# Mutating an antibody Fv against a UPF0235 protein

A leucine on a strand of the target lay where the antibody's heavy-chain loops converged. The target was the UPF0235 protein ENJ57_07570 from Alphaproteobacteria, and the binder was an Fv made of heavy-chain (HC) and light-chain (LC) variable domains. Nothing was measured: every structure and outcome here was a computed prediction.

Target sequence: MPAPAPVFSVLSDGLRLSIRLTPKSSRDAIDGVVALADGQKVLRARVRAVPEKGKANTALIRLLAKTLKLPRSQVTLASGATSRIKTVKLEGDPARLRPGVETMLSRLAQETGS

Starting design: VH: QVQLVQSGAEVKKPGSSVKVSCKASGGSIIDSVISWVRQAPGQGLEWMGWIAPILDKTNYAQKFQGRVIITADESSNTAYMELNSLKSEDTAVYYCAKGRSIRGRGWLILTPGDLAIWGQGTMVTVSS VL: DIVLTQTPLSLPVSLGDQASISCRSSQSLDNRDGGTNLHWYLQKPGQSPKLLIYKVSNRFSGVPDRFSGSGSGTDFTLKISRVEAEDLGVYFCSQLHGSQPITFGAGTKLELK

Folding the sequences together gives this model.
Amino acid sequence: MPAPAPVFSVLSDGLRLSIRLTPKSSRDAIDGVVALADGQKVLRARVRAVPEKGKANTALIRLLAKTLKLPRSQVTLASGATSRIKTVKLEGDPARLRPGVETMLSRLAQETGS
Amino acid sequence: QVQLVQSGAEVKKPGSSVKVSCKASGGSIIDSVISWVRQAPGQGLEWMGWIAPILDKTNYAQKFQGRVIITADESSNTAYMELNSLKSEDTAVYYCAKGRSIRGRGWLILTPGDLAIWGQGTMVTVSS
Amino acid sequence: DIVLTQTPLSLPVSLGDQASISCRSSQSLDNRDGGTNLHWYLQKPGQSPKLLIYKVSNRFSGVPDRFSGSGSGTDFTLKISRVEAEDLGVYFCSQLHGSQPITFGAGTKLELK
């Protein structure tokens, strides 16, 4: 089974990730990728935090920063504050950011299955 | 495996609306693409639209755009199709159907077009 | 919208016959990266449709190997090597090419002579 295409887009000053966030979960984790066969792709994430008062959004930012080994100030919510589908911006040189994101995606392909 | 069970038959007057439910068991509807397909008596199959709840995405056939609303409720594991402004030519059996899912390590790939699992159908009769 | 034209619309057979059903698309369904999204369904009398063949030639789980699909471009064929009573019903082809709407052929009724 082929790996899905990357869930990120390249910006002049960073990368943009599409994420489906599940709040009020049993754990904080990045679980995998969901894709339409020829279309939209999102990263699945879950957090323990409740959705109220932006707590789930804050927990997502912390989870991503930790997973990608980035300062939290470089990980920002670009859209979707009240939506389950979110866009997160990783600030910095795209060429330096890509390997960390691709490593994370590669580990997801190895660690979780049907 | 996954099963889809639909709500019961309905008789409706022209101009009214119908909302058909499609409850999934043996799997989660959030991880599915659910299509709605209808079949008028003695006729073929007509696709109405689909929903992919995990992607927050819907797609409607142009013929039904503006009249059909497809939704899903994760907590009840149920998809819904609402058809408004009913006419006699809307008399049909309405099916929900789930597209194939391809699961790999860390991936879920949803294929809307190859409808692997079908509900039992819901007859909607529109008459004066 | 992509039109799928099935021939024949009615196919009378005897049990044990080979049967062949054609589905012709109004435009090519060739797809460089994902295979061709041309699928086949059987609807037995009084039942919901069931998936038989996906992506031209792949048998769905539980489908006997007497069913085979083939084709490319605009021309596709479903074959049944030895028709059994459980195979009677209406066969539909369908497509989802690119971002096009899903469409179905009008159906082919496989019935006893």

Numbering ran sequentially along each chain, without an antibody scheme. The leucine, target L36, met HC L55 and K57 of CDR-H2 and HC P112 of CDR-H3. CDR-H3 also paired its backbone with target V33, A35 and A37, while HC D31 formed a salt bridge with target R44. Each trial mutated the working design, the best so far, and was compared with it.

## Trial 1: HC V33F

Variant HC V33F gave a large loss in predicted affinity and was dropped. This CDR-H1 valine had only grazed target L36, and the variant could not be placed reliably on the target. The larger ring may have crowded the neighbouring loops.

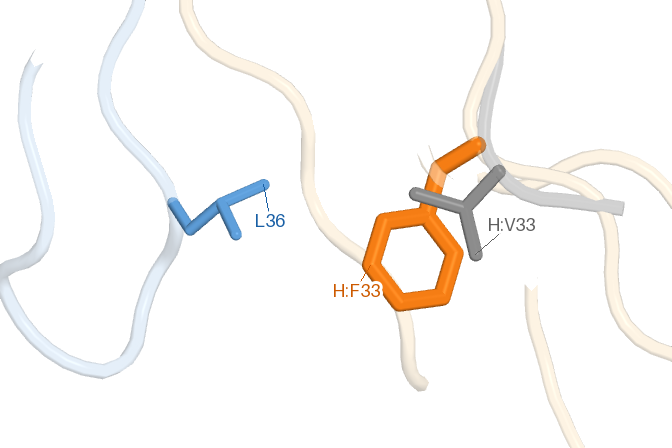
HC V33F beside target L36, with the old side chain gray, the new one orange and the target blue. These views use one predicted model apiece and draw its polar contacts as dashes; the text goes by what most predictions agree on, which may be fewer bonds.

## Trial 2: HC D31R, I54Y, L55W and R105L

Once HC D31R, I54Y, L55W and R105L were made, the modelled interaction was severely undermined, and the set was discarded. No dependable complex emerged. HC D31R turned the partner of target R44 into a like charge, while bulky rings replaced CDR-H2 side chains fitted against target V34, L36 and V42. Repulsion or crowding could have been responsible.

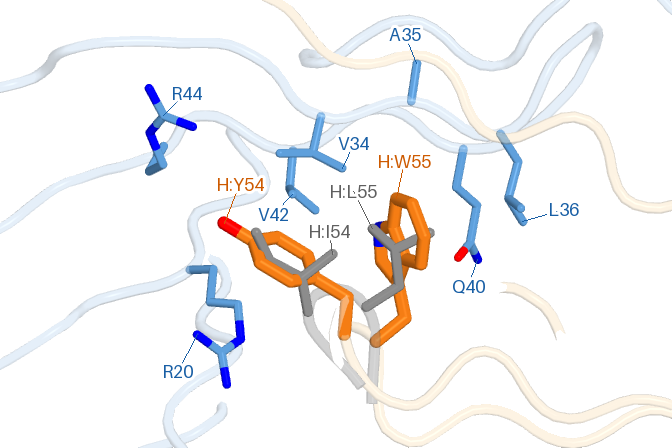
HC L55W and I54Y with target R20, V34, L36, V42 and R44.

## Trial 3: HC L55R, R105Y, G106I and LC S99T

What HC L55R, R105Y, G106I and LC S99T did to predicted binding was weaken it greatly. None was kept, and the binding arrangement was uncertain. Arginine was plausibly a poor replacement for a leucine touching nonpolar target L36 and V42, but the CDR-H3 contacts around target L108 and A109 could also have suffered. LC S99 had made no lasting contact.

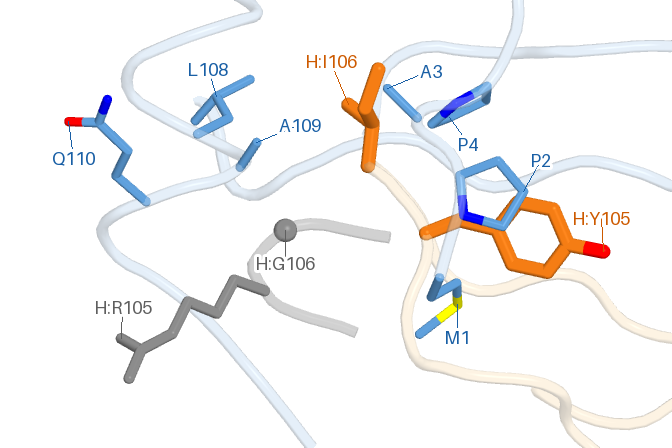
HC G106I and R105Y, overlaid on the earlier design's pose, near target L108, A109 and Q110.

## Trial 4: HC L55Y

Variant HC L55Y came out about level in predicted affinity, so leucine stayed. Tyrosine preserved the packing against target L36 and V42, reached Q40, and hydrogen-bonded to the target backbone at V34, A35, L36 and Q40. A ring evidently fitted. The new bonds may only have repaid the cost of taking polar groups out of water.

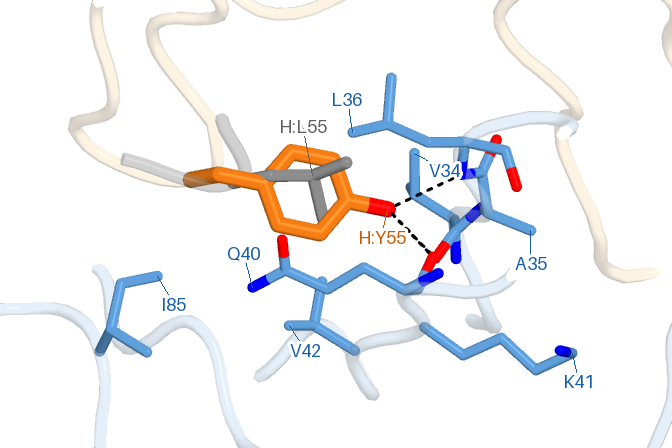
HC L55Y among target V34, A35, L36, Q40 and V42.

## Trial 5: HC I30Y, I54N, D56Q and G106F

With HC I30Y, I54N, D56Q and G106F in place, the computed interaction was far weaker, and the working design stood. The original isoleucines had rested against target R20, the aspartate against target I85, and the glycine had bonded to the target backbone. Without a trustworthy structure of the variant, the loss could not be traced to any of them.

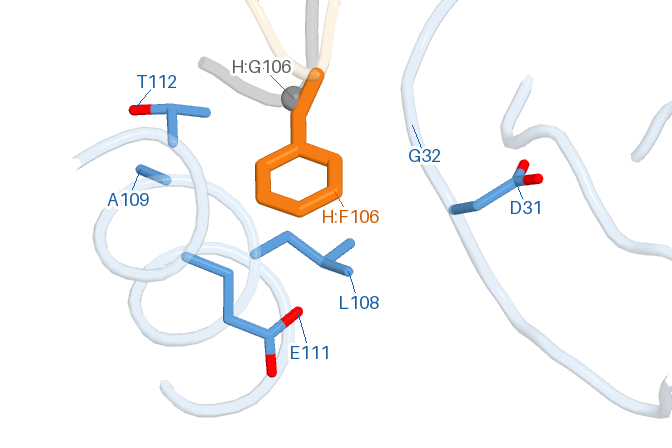
HC G106F near target G32, L108, A109 and T112.

## Trial 6: HC D56M

HC D56M left predicted binding essentially as it was and was not adopted. Aspartate had touched target I85, and methionine lay against both R84 and I85. This CDR-H2 position seemed to tolerate either a charged or a nonpolar side chain.

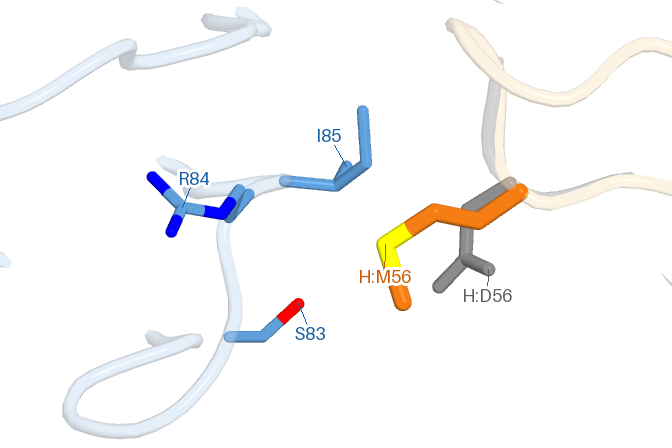
HC D56M beside target S83, R84 and I85.

## Trial 7: HC G106I

Variant HC G106I brought a gain in predicted affinity and became the working design. Glycine had made backbone hydrogen bonds to target V33, L108 and T112. Isoleucine kept the V33 bond and set its side chain against the target helix at L105, L108 and A109. Elsewhere, HC L55 and W107 gained packing, while HC D31 lost its salt bridge and HC I54 its packing against target R20.

Covering the nonpolar helix surface probably outweighed those losses. The same mutation had been part of trial 3, a reminder that a losing group can conceal a useful change.

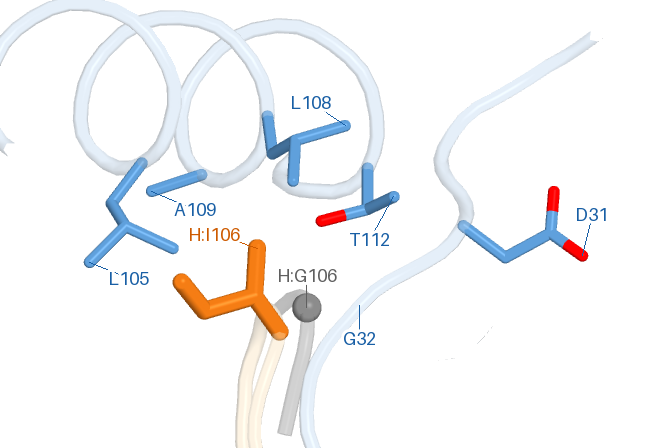
HC G106I with target L105, L108, A109 and T112.

## Trial 8: HC L55D, K57Y, R105N and P112K

Once HC L55D, K57Y, R105N and P112K were introduced, the predicted interaction was badly undermined, and all were rejected. HC L55, K57 and P112 had each leaned on target L36. Bringing charges up to that leucine was a likely cause, although the variant yielded no reliable structure to confirm it.

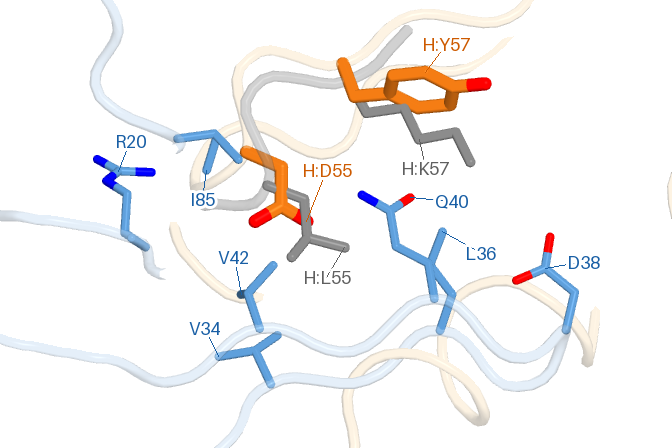
HC L55D and K57Y, superimposed on the earlier design's pose, with target V34, L36, Q40 and V42.

## Trial 9: HC I54T, L55K, L110F and T111V

The effect of HC I54T, L55K, L110F and T111V was to weaken expected binding sharply, so nothing carried forward. HC I54, L55 and L110 had all contacted target V34, whereas HC T111 had merely brushed target A37. The variant's placement was unresolved, but added polarity, charge and bulk may have disrupted the cluster around that valine.

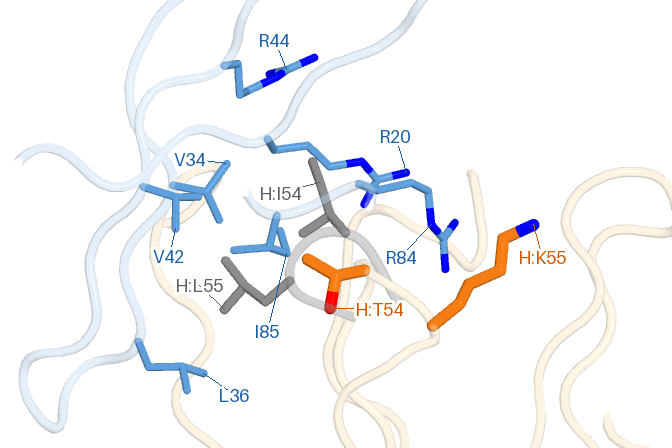
HC L55K and I54T, laid onto the earlier design's pose, with target R20, V34, L36 and V42.

## Trial 10: HC D56E, W107E and LC D33N, G34T

The variant combining HC D56E and W107E with LC D33N and G34T gained predicted affinity and became the working design. HC D56 had by then formed a salt bridge with target R84; glutamate instead hydrogen-bonded to target S83 and stayed against I85. HC W107 had covered target P4, V33, A35 and K41, while its replacement only skimmed P4 and V33. LC T34 newly reached target D38, and LC position 33 still made no steady contact.

HC P53, R105 and I106 also lost contacts, so the interface changes did not readily explain the gain, and no single mutation could be credited.

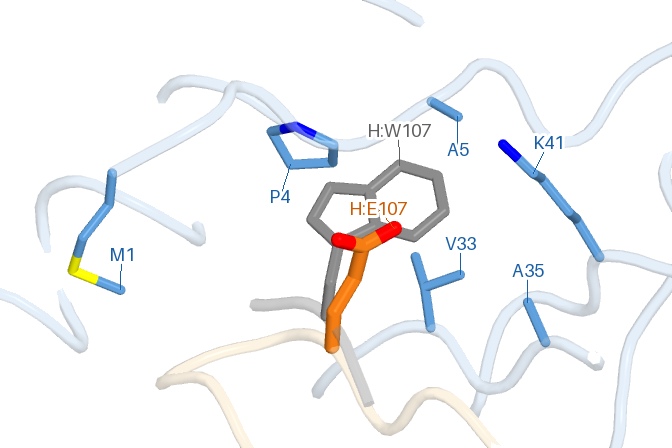
HC W107E with target P4, V33, A35 and K41.

## Trial 11: HC I54S

Once HC I54S was made, the modelled interaction weakened, and isoleucine was retained. Serine preserved the backbone hydrogen bond to target R20 but gave up the packing against R20 and V34. That side-chain contact apparently mattered, and renewed contact between HC I106 and target L105 did not make up for it.

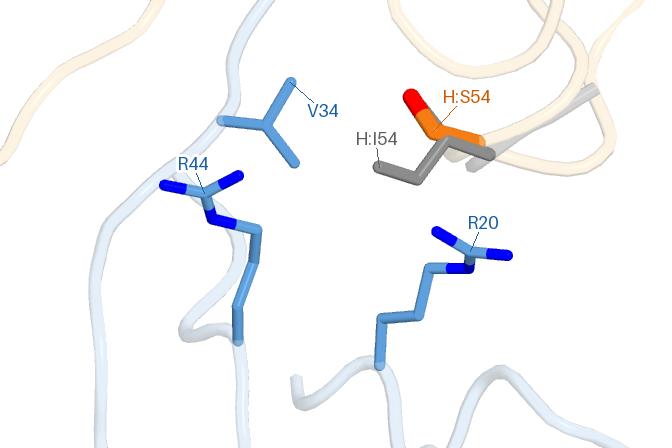
HC I54S beside target R20, V34 and R44.

## Trial 12: HC L55F, I109T, T111F and LC D30Y

What HC L55F, I109T, T111F and LC D30Y did to predicted binding was strengthen it, and all entered the working design. Where leucine had touched target L36 and V42, HC F55 also reached V34, A35, Q40 and K41. HC F111 turned a glancing contact with target A37 into packing, HC T109 stayed against that alanine, and LC position 30 remained without a stable contact.

The HC D31 salt bridge and the HC P53 backbone bond to target R20 returned, while HC W50, K57 and P112 stopped packing against target L36. The broad reach of HC F55 was a tempting explanation, but it was never tested alone, and tyrosine there had been neutral.

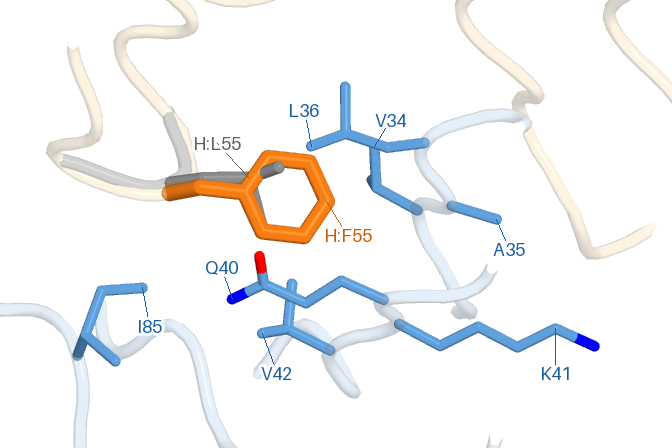
HC L55F among target V34, A35, L36, Q40, K41 and V42.

## Trial 13: HC I54L, F55N, K57R and L110H

The variant carrying HC I54L, F55N, K57R and L110H suffered a large loss in predicted affinity and was set aside. No convincing complex was obtained. HC K57 had scarcely met the target, so suspicion fell more on the polar replacements for HC F55 and L110, or the reshaping of HC I54, all of which had adjoined target V34.

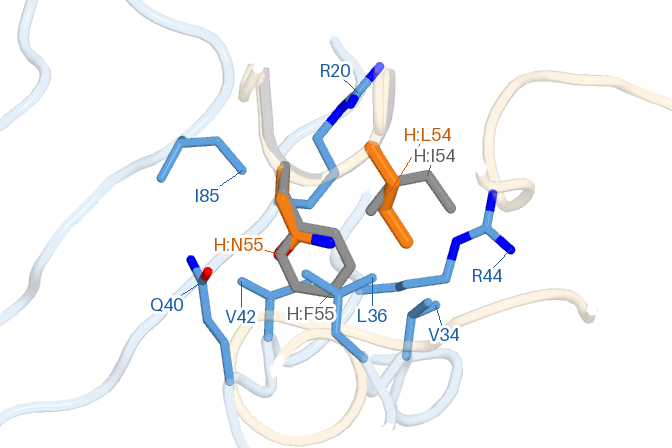
HC F55N and I54L, overlaid on the earlier design's pose, with target R20, V34, L36 and V42.

## Trial 14: HC F55P

After HC F55P, the computed interaction was drastically weaker, and phenylalanine stayed. The variant had no well-defined binding position. Proline removed the aromatic surface that had stretched from target V34 to V42, and its constrained backbone may also have distorted CDR-H2.

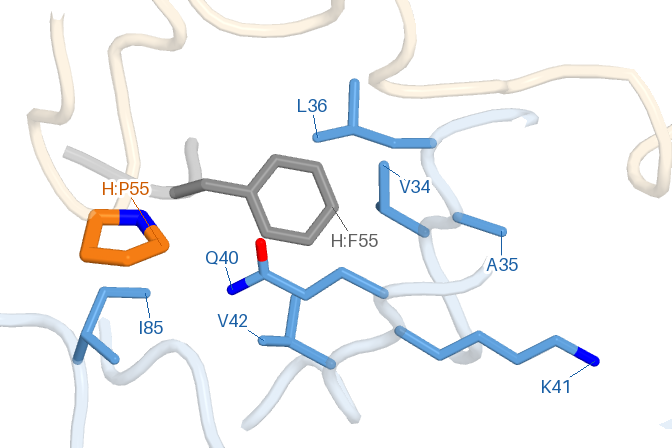
HC F55P, placed on the earlier design's pose, with target V34, A35, L36, Q40, K41 and V42.

## The final design and what the target wanted

The best design came from trial 12 and was predicted to bind far better than the start. It carried HC L55F, D56E, G106I, W107E, I109T and T111F, with LC D30Y, D33N and G34T.

Final design: VH: QVQLVQSGAEVKKPGSSVKVSCKASGGSIIDSVISWVRQAPGQGLEWMGWIAPIFEKTNYAQKFQGRVIITADESSNTAYMELNSLKSEDTAVYYCAKGRSIRGRIELTLFPGDLAIWGQGTMVTVSS VL: DIVLTQTPLSLPVSLGDQASISCRSSQSLYNRNTGTNLHWYLQKPGQSPKLLIYKVSNRFSGVPDRFSGSGSGTDFTLKISRVEAEDLGVYFCSQLHGSQPITFGAGTKLELK

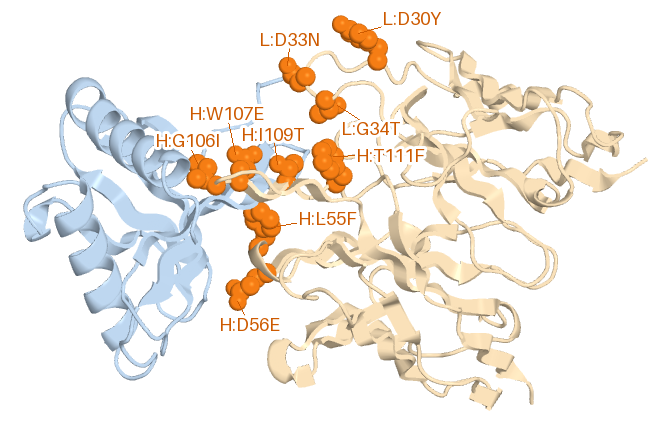
The whole final complex, with the target pale blue, the binder pale orange and side chains that differ from the start as orange spheres.

The predictions favored a binder that paired its backbone with the target strand and covered the nonpolar surface beside it. HC I106, L108 and L110 supplied the backbone bonds to target V33, A35 and A37. Isoleucine at HC 106, lying against the target helix, was the only gain isolated to one mutation. In CDR-H2, the models preferred isoleucine at HC 54 against target R20 and V34, and accepted leucine, tyrosine or phenylalanine at HC 55 against target L36 and V42.

Around that core, acidic HC D31, E56 and E107 met target R44, S83 and K41 respectively, though none was shown to be essential. The predictions argued against serine at HC 54, proline at HC 55 and phenylalanine at HC 33. Charged or small polar residues at HC 55 also looked unfavorable, although they were tried only alongside other mutations.